Editing a minibinder against a tail fiber assembly protein

The surface this binder covers is a patch of strands, loops and short helices, rich in aromatic side chains and bordered by charged ones. It belongs to a tail fiber assembly protein from Enterobacteriaceae, and the 65-residue binder lays two helices against it. All structures and changes in binding here come from computation, not measurement.

Target sequence: MYAYSNGSFYPFSLIEAYQGTKTWPDNYIEVDEAVFTEFSRIPPAGKMRGTGYDGMPVWVDIPPLSHEELIAEAGREKQRRIDEANDFINGKQWPGKAAMGRLTEVEKMQYNLWLDYLDNIGAVDTQLAPNIIWPILSSDVFV

Starting binder: MSRRDRERRARRRRYRELERELFDAFARVDPPPGVEPLSPAERSATIALMIRLNIQLNALRAAMQ

Computed backbone of the complex, before any changes:
Amino acid sequence: MYAYSNGSFYPFSLIEAYQGTKTWPDNYIEVDEAVFTEFSRIPPAGKMRGTGYDGMPVWVDIPPLSHEELIAEAGREKQRRIDEANDFINGKQWPGKAAMGRLTEVEKMQYNLWLDYLDNIGAVDTQLAPNIIWPILSSDVFV
Amino acid sequence: MSRRDRERRARRRRYRELERELFDAFARVDPPPGVEPLSPAERSATIALMIRLNIQLNALRAAMQ
């Protein structure tokens, strides 16, 4: 027999030890070995242990990501896109070519499209996560 | 990421770690038939650990409310 209270199980066989440290729960329900065995195991996929209306343990869905966690995830995606664009631009040596006046007219057009893309990425407001429309860049500018 | 977000994620991670440790201690204190039981000294130490883990888990739950 166990006392179940607010996500924890307390064995009645150890009640004196818990009472001696004033850690025995004030409000609990008694649950049997079968209930303890079921709800002390590794949770089913996508589930966590919760407390039902009647005070019994139940499997509940893991809460969705918080808004702050969604913002952080969007921030990582934003930085990944920035790094990818800069890697492409630097791989073409366009910054150095621009400084030396070596860009062709086609290269000037392509470099400007990539810079516009970087400007558009930089303007993304991650506070709007998960409702973010990411800028796209046509595959035609990769040639 | 804010300091508040890092603290919240750290608390959730710590909670899961302590909870698994507590359930592992339950299995050591009351093992299935055929598993050698803890010595009296080991059993007492494990019970003290279980109580400490419950105190820490209760504190973490209160902080996560």
């Amino acid at each position: 027999m166990y006392a179940y209270s607010n996500g924890s199980f307390y064995p009645f066989s150890l009640i004196e030890a818990y009472q001696g440290t004033k850690t025995w729960p004030d409000n609990y329900i008694e649950v049997d070995e079968a209930v303890f065995t079921e709800f002390s195991r590794i949770p089913p996929a996508g589930k966590m242990r919760g407390t039902g209306y009647d005070g019994m343990p139940v499997w509940v869905d893991i809460p969705p990501l918080s808004h702050e966690e969604l913002i952080a995830e969007a921030g990582r995606e934003k930085q990944r896109r920035i790094d990818e664009a800069n890697d492409f631009i630097n791989g073409k040596q366009w910054p150095g070519k621009a400084a030396m006046g070596r860009l062709t007219e086609v290269e000037k057009m392509q470099y400007n499209l990539w810079l516009d893309y970087l400007d558009n990425i930089g303007a993304v407001d991650t506070q709007l996560a998960p409702n973010i429309i990411w800028p796209i860049l046509s595959s035609d500018v990769f040639v | 990421m804010s300091r508040r977000d890092r603290e919240r994620r750290a608390r959730r991670r710590r909670y899961r770690e302590l909870e698994r440790e507590l359930f592992d201690a339950f299995a050591r204190v009351d093992p299935p038939p055929g598993v050698e039981p803890l010595s009296p000294a080991e059993r007492s130490a494990t019970i003290a650990l279980m109580i400490r883990l419950n105190i820490q888990l209760n504190a973490l739950r209160a902080a996560m409310q």

Every edit is to the binder. Each design is built from and compared with the reference, the best design so far, beginning with the starting binder.

Binder I51, on the second helix, rests against target A17, Y18 and T21. What verdict would you give I51T?

Prediction: Neutral; binding is flat. Threonine hydrogen-bonds to the target's F9 backbone and touches its Y10, but the binder sits differently, so the two side chains may not be interchangeable.

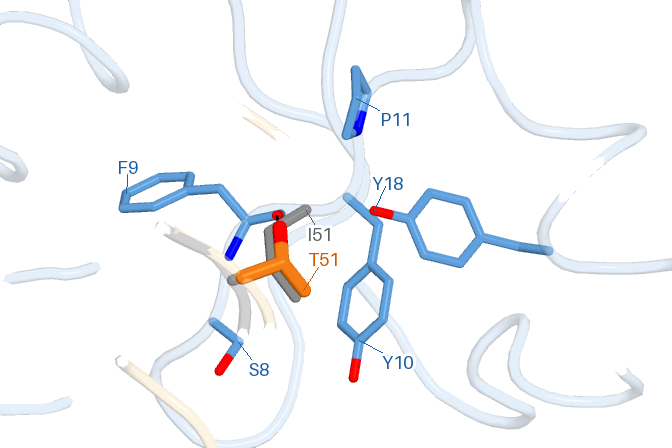
I51T near target F9, Y10 and Y18, with the old side chain gray, the new orange and target residues blue. These views use one predicted model apiece and draw its polar contacts as dashes; the text follows the consensus of the predictions, so the two can differ.

On the same helix, M50 touches target L14 and I55 touches target T23. What do M50Y and I55W together do to the interaction?

Prediction: They loosen it greatly. No reliable placement emerges. The rings may crowd the interface, though neither edit can be blamed alone.

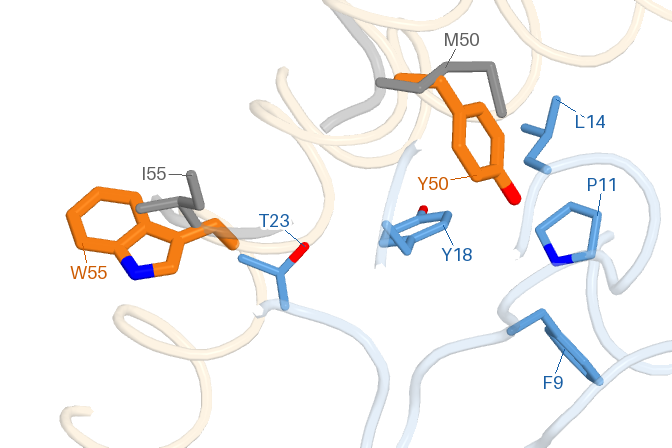
M50Y and I55W with target L14, Y18 and T23.

Does I51Y, replacing the isoleucine against target A17, Y18 and T21, make the binder stickier?

Prediction: No, far less sticky. The binder's position becomes uncertain. Since the smaller threonine is tolerated, bulk is a likelier problem than the hydroxyl.

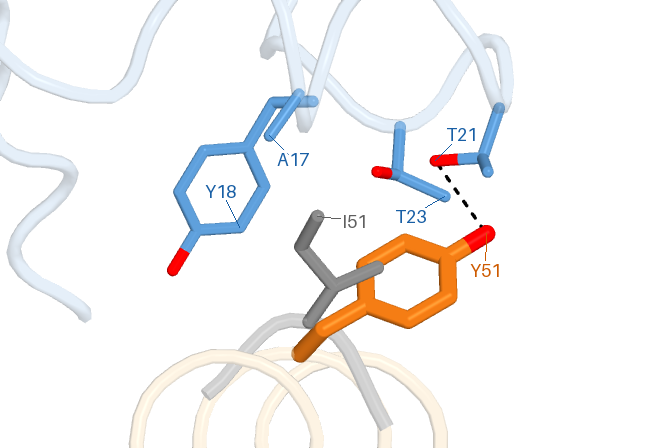
I51Y among target A17, Y18, T21 and T23.

Binder I47, also on the second helix, leans on target L14. Does I47R hurt binding?

Prediction: Yes, it hurts badly. The complex has no dependable arrangement, plausibly because a long, charged side chain suits a greasy leucine poorly.

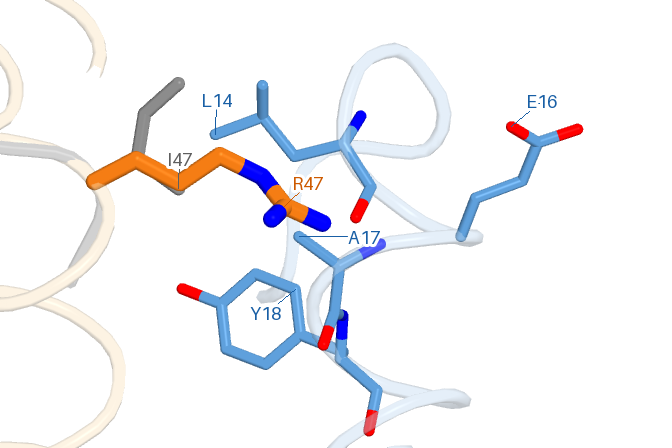
I47R overlaid on the earlier pose, near target L14 and A17.

On the first helix, F23 nestles among target F9, F36, S40 and R49. Say we engineer in F23N: gain, loss, or no real change?

Prediction: No real change. Asparagine only grazes target S40, but the binder shifts and its F26 and V29 reach target L14, which may compensate.

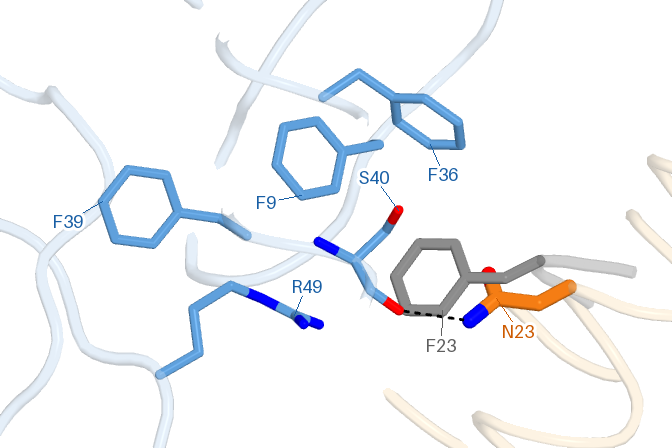
F23N with target F9, F36, S40 and R49.

Binder D5, early in the first helix, lies against the similarly charged target E68. If D5H were made, would binding suffer?

Prediction: No, it would hold steady. Histidine just brushes target L65. Any relief from repulsion may be offset as binder R12 loses its salt bridge to target E69.

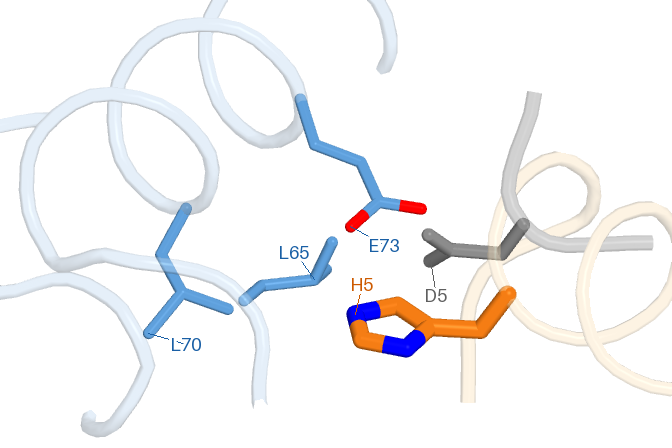
D5H near target L65, L70 and E73.

What is your verdict on F23D, which replaces the ring lying among target F9, F36, S40 and R49?

Prediction: Unfavourable; binding goes down. The binder cannot be placed with confidence. Asparagine is similar in size and tolerated, so the cost probably comes from burying a charge beside aromatic rings.

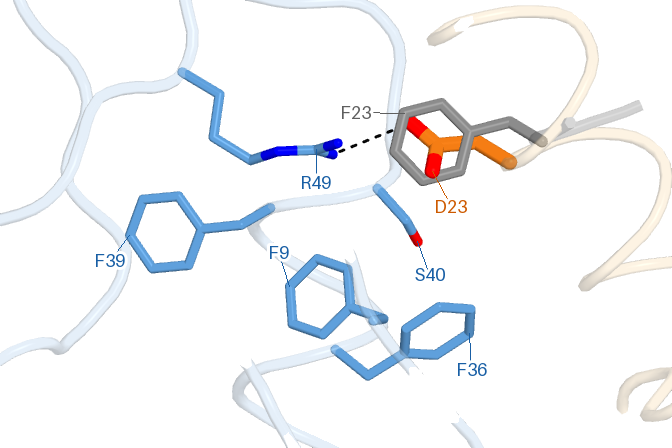
F23D with target F9, F36, S40 and R49.

Binder L57, on the second helix, has no consistent contact with the target. What does L57I do to the interaction?

Prediction: It tightens it greatly, and this design becomes the reference. Isoleucine has no consistent contact either. Far away, binder R8 and R12 meet target L65 and I62, respectively, and binder D5 leaves target E68. The helices may settle differently, but local contacts do not explain the gain.

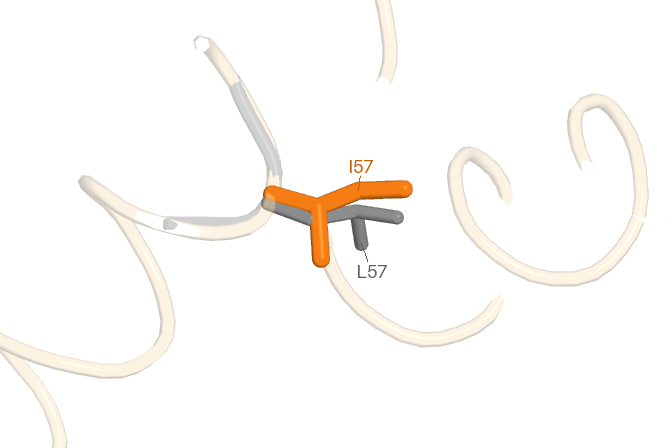
L57I, with no target residue close enough to draw.

Binder R16, on the first helix, grazes target I62. Binder R61, on the second, hydrogen-bonds to target N6, G7 and S8, close to the positive target R49. Do R16G and R61Y make the binder stickier?

Prediction: Yes, stickier, and both join the reference. Glycine makes no lasting contact, while tyrosine lies against target N6, G7 and G50 and hydrogen-bonds to target T51. Those bonds and reduced repulsion may help, but the two edits' shares cannot be separated.

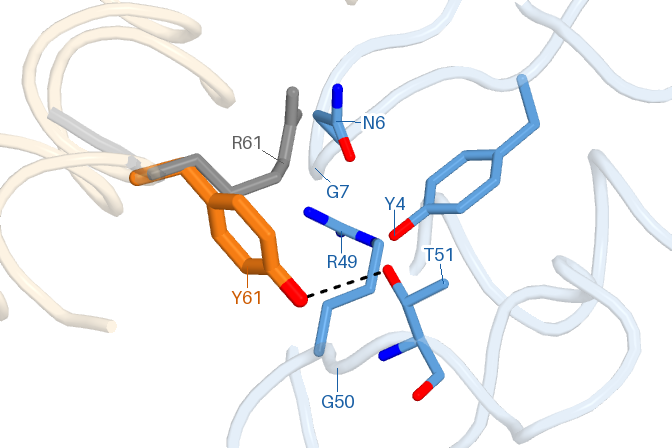
R61Y among target N6, G7, R49, G50 and T51.

Binder M64, ending the second helix, touches target M48. Does M64I hurt binding?

Prediction: No, binding is essentially unchanged, and the reference keeps methionine. Isoleucine touches the same residue, suggesting that either hydrophobic side chain serves.

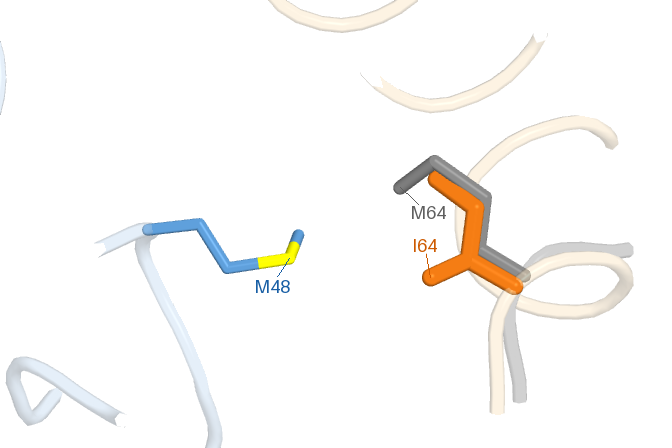
M64I beside target M48.

Binder N54, midway along the second helix, hydrogen-bonds to target S8, Y18 and the F9 backbone, and touches target Y10. With N54Y, is there gain, loss, or no real change?

Prediction: A large loss. The binder adopts another pose, with tyrosine against target L113. The ring probably cannot fit where the compact amide makes its bonds.

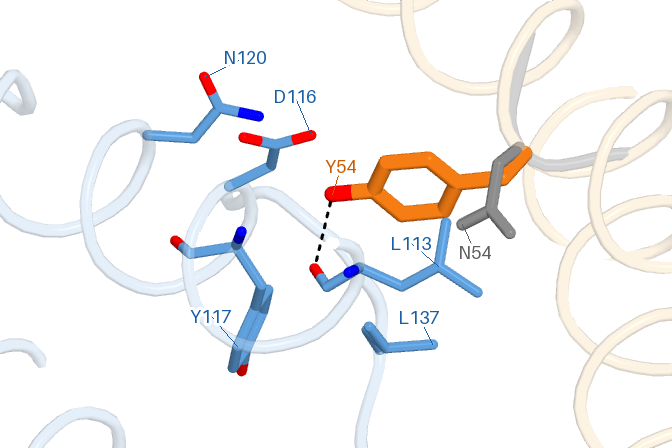
N54Y with target L113, D116 and Y117.

If I47V shortened the side chain resting on target L14, would binding suffer?

Prediction: No, it would hold steady, so the reference stands. Valine still reaches target L14, apparently preserving the hydrophobic contact that matters.

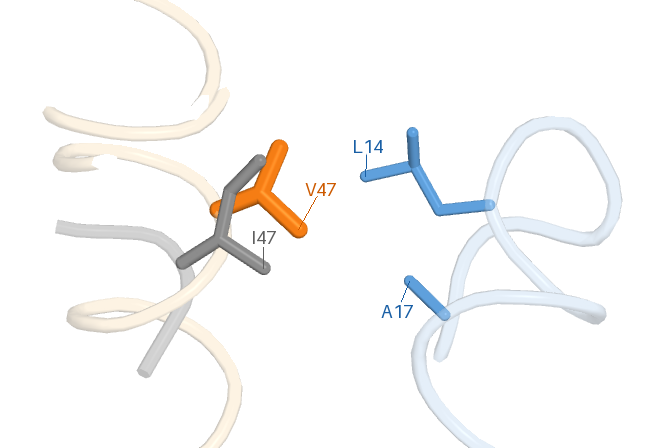
I47V beside target L14 and A17.

Binder Y61 covers target N6, G7 and G50 and hydrogen-bonds to target T51. What verdict would you give Y61S?

Prediction: Strongly unfavourable; binding falls sharply. Serine bonds only to the target's N6 backbone, and binder M64 loses target M48. The tyrosine's reach and broad face seem to supply what a hydroxyl alone cannot.

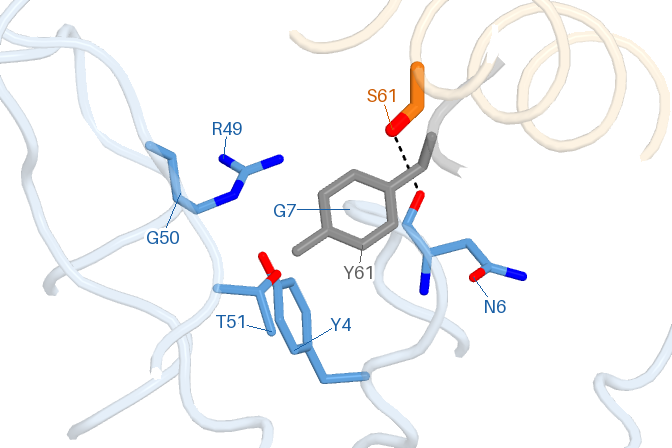
Y61S among target N6, G7, G50 and T51.

Binder E19, on the first helix, forms a salt bridge with target R49. What does E19T do to the interaction?

Prediction: It tightens it, and the edit enters the reference. Threonine sits against target S40, while binder Y15 meets target R49 and binder L22 meets target F9. This packing may outweigh the salt bridge and the other contacts given up.

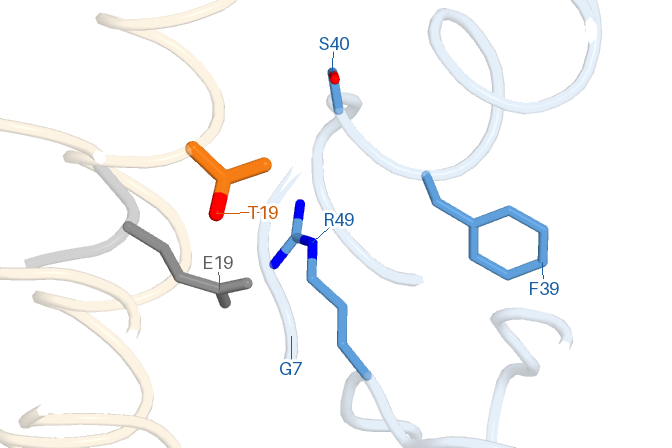
E19T near target S40 and R49.

Does I47W, in place of the isoleucine on target L14, make the binder stickier?

Prediction: No, much less sticky. Tryptophan touches target A17 instead, and binder T19 and L22 lose their packing. The large ring probably disturbs how both helices sit.

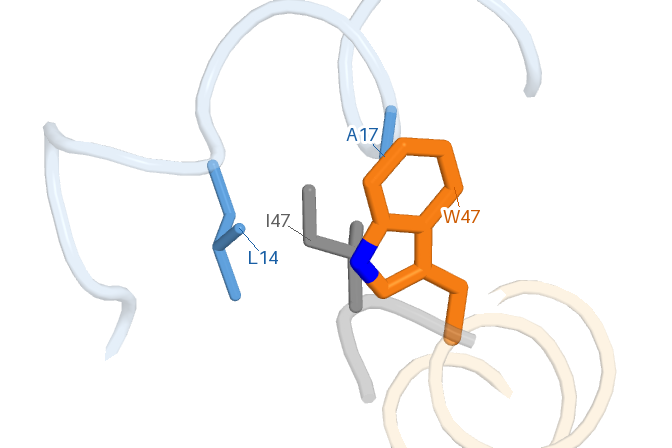
I47W beside target L14 and A17.

Binder T19 touches target S40, and binder Y61 spans target N6, G7 and T51. Do T19D and Y61R together hurt binding?

Prediction: Yes, they hurt. Aspartate forms a salt bridge with target R49. Arginine bonds to target N6, G7 and S8 but brings positive charge near that same R49, and binder Y15 leaves target G7. Either edit could be responsible.

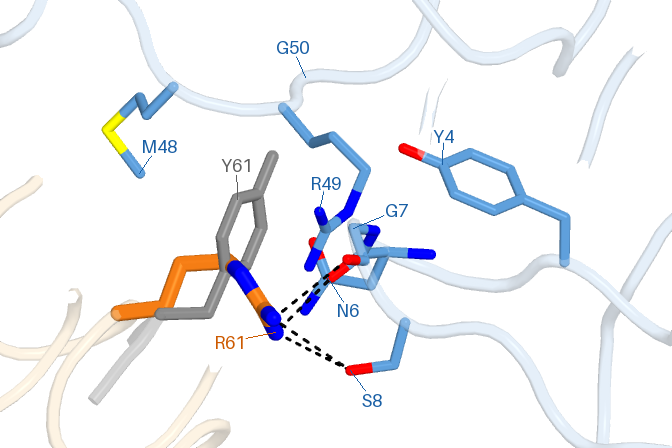
Y61R among target N6, G7, S8 and R49.

In the present reference, I47 still rests on target L14. Say we put I47R into this background: gain, loss, or no real change?

Prediction: A large loss again. Arginine finds no stable partner, the binder shifts, and its F26 also leaves target L14. Improvements elsewhere apparently cannot make up for this hydrophobic contact.

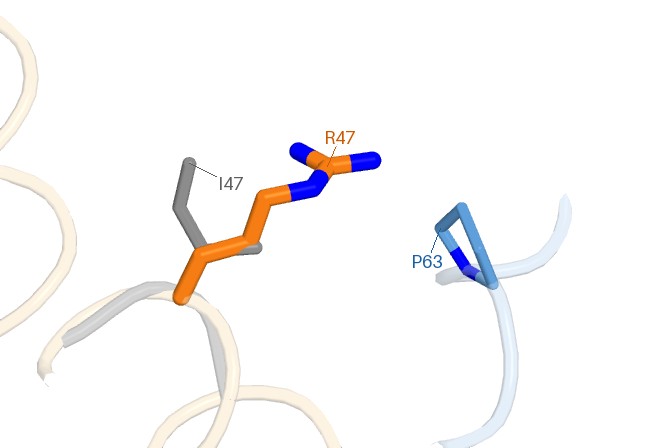
I47R with target P63, the old binder overlaid on the new pose.

The best design carries R16G, E19T, L57I and R61Y. It is predicted to bind far better than the start, with a confidently modelled interface.

Final binder: MSRRDRERRARRRRYGELTRELFDAFARVDPPPGVEPLSPAERSATIALMIRLNIQINALYAAMQ

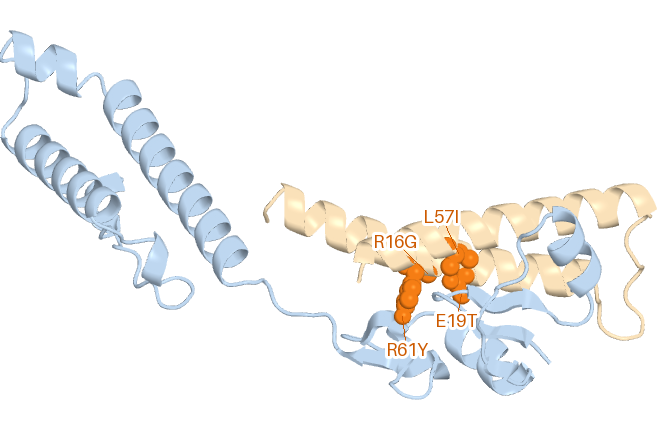
The final complex, target pale blue and binder pale orange, with side chains that differ from the start as orange spheres.

On the binder's second helix, the predictions favour a modest aliphatic side chain at 47, isoleucine or valine, against target L14. They favour asparagine at 54, bonding to target S8, F9 and Y18, and tyrosine at 61, reaching from target N6 and G7 to T51. Isoleucine is preferred to leucine at 57 for unclear reasons, although it touches target S8 in the final model.

On the first helix, they favour threonine over glutamate at 19, with binder Y15, L22, F23 and F26 providing packing nearby. Binder positions 5 and 64 tolerate the replacements tried. The edits to avoid are arginine or tryptophan at 47, tyrosine at 51 or 54, large rings at 50 and 55 together, aspartate at 23 and serine at 61. Overall, the predictions favour snug, uncharged side chains across the centre of this surface.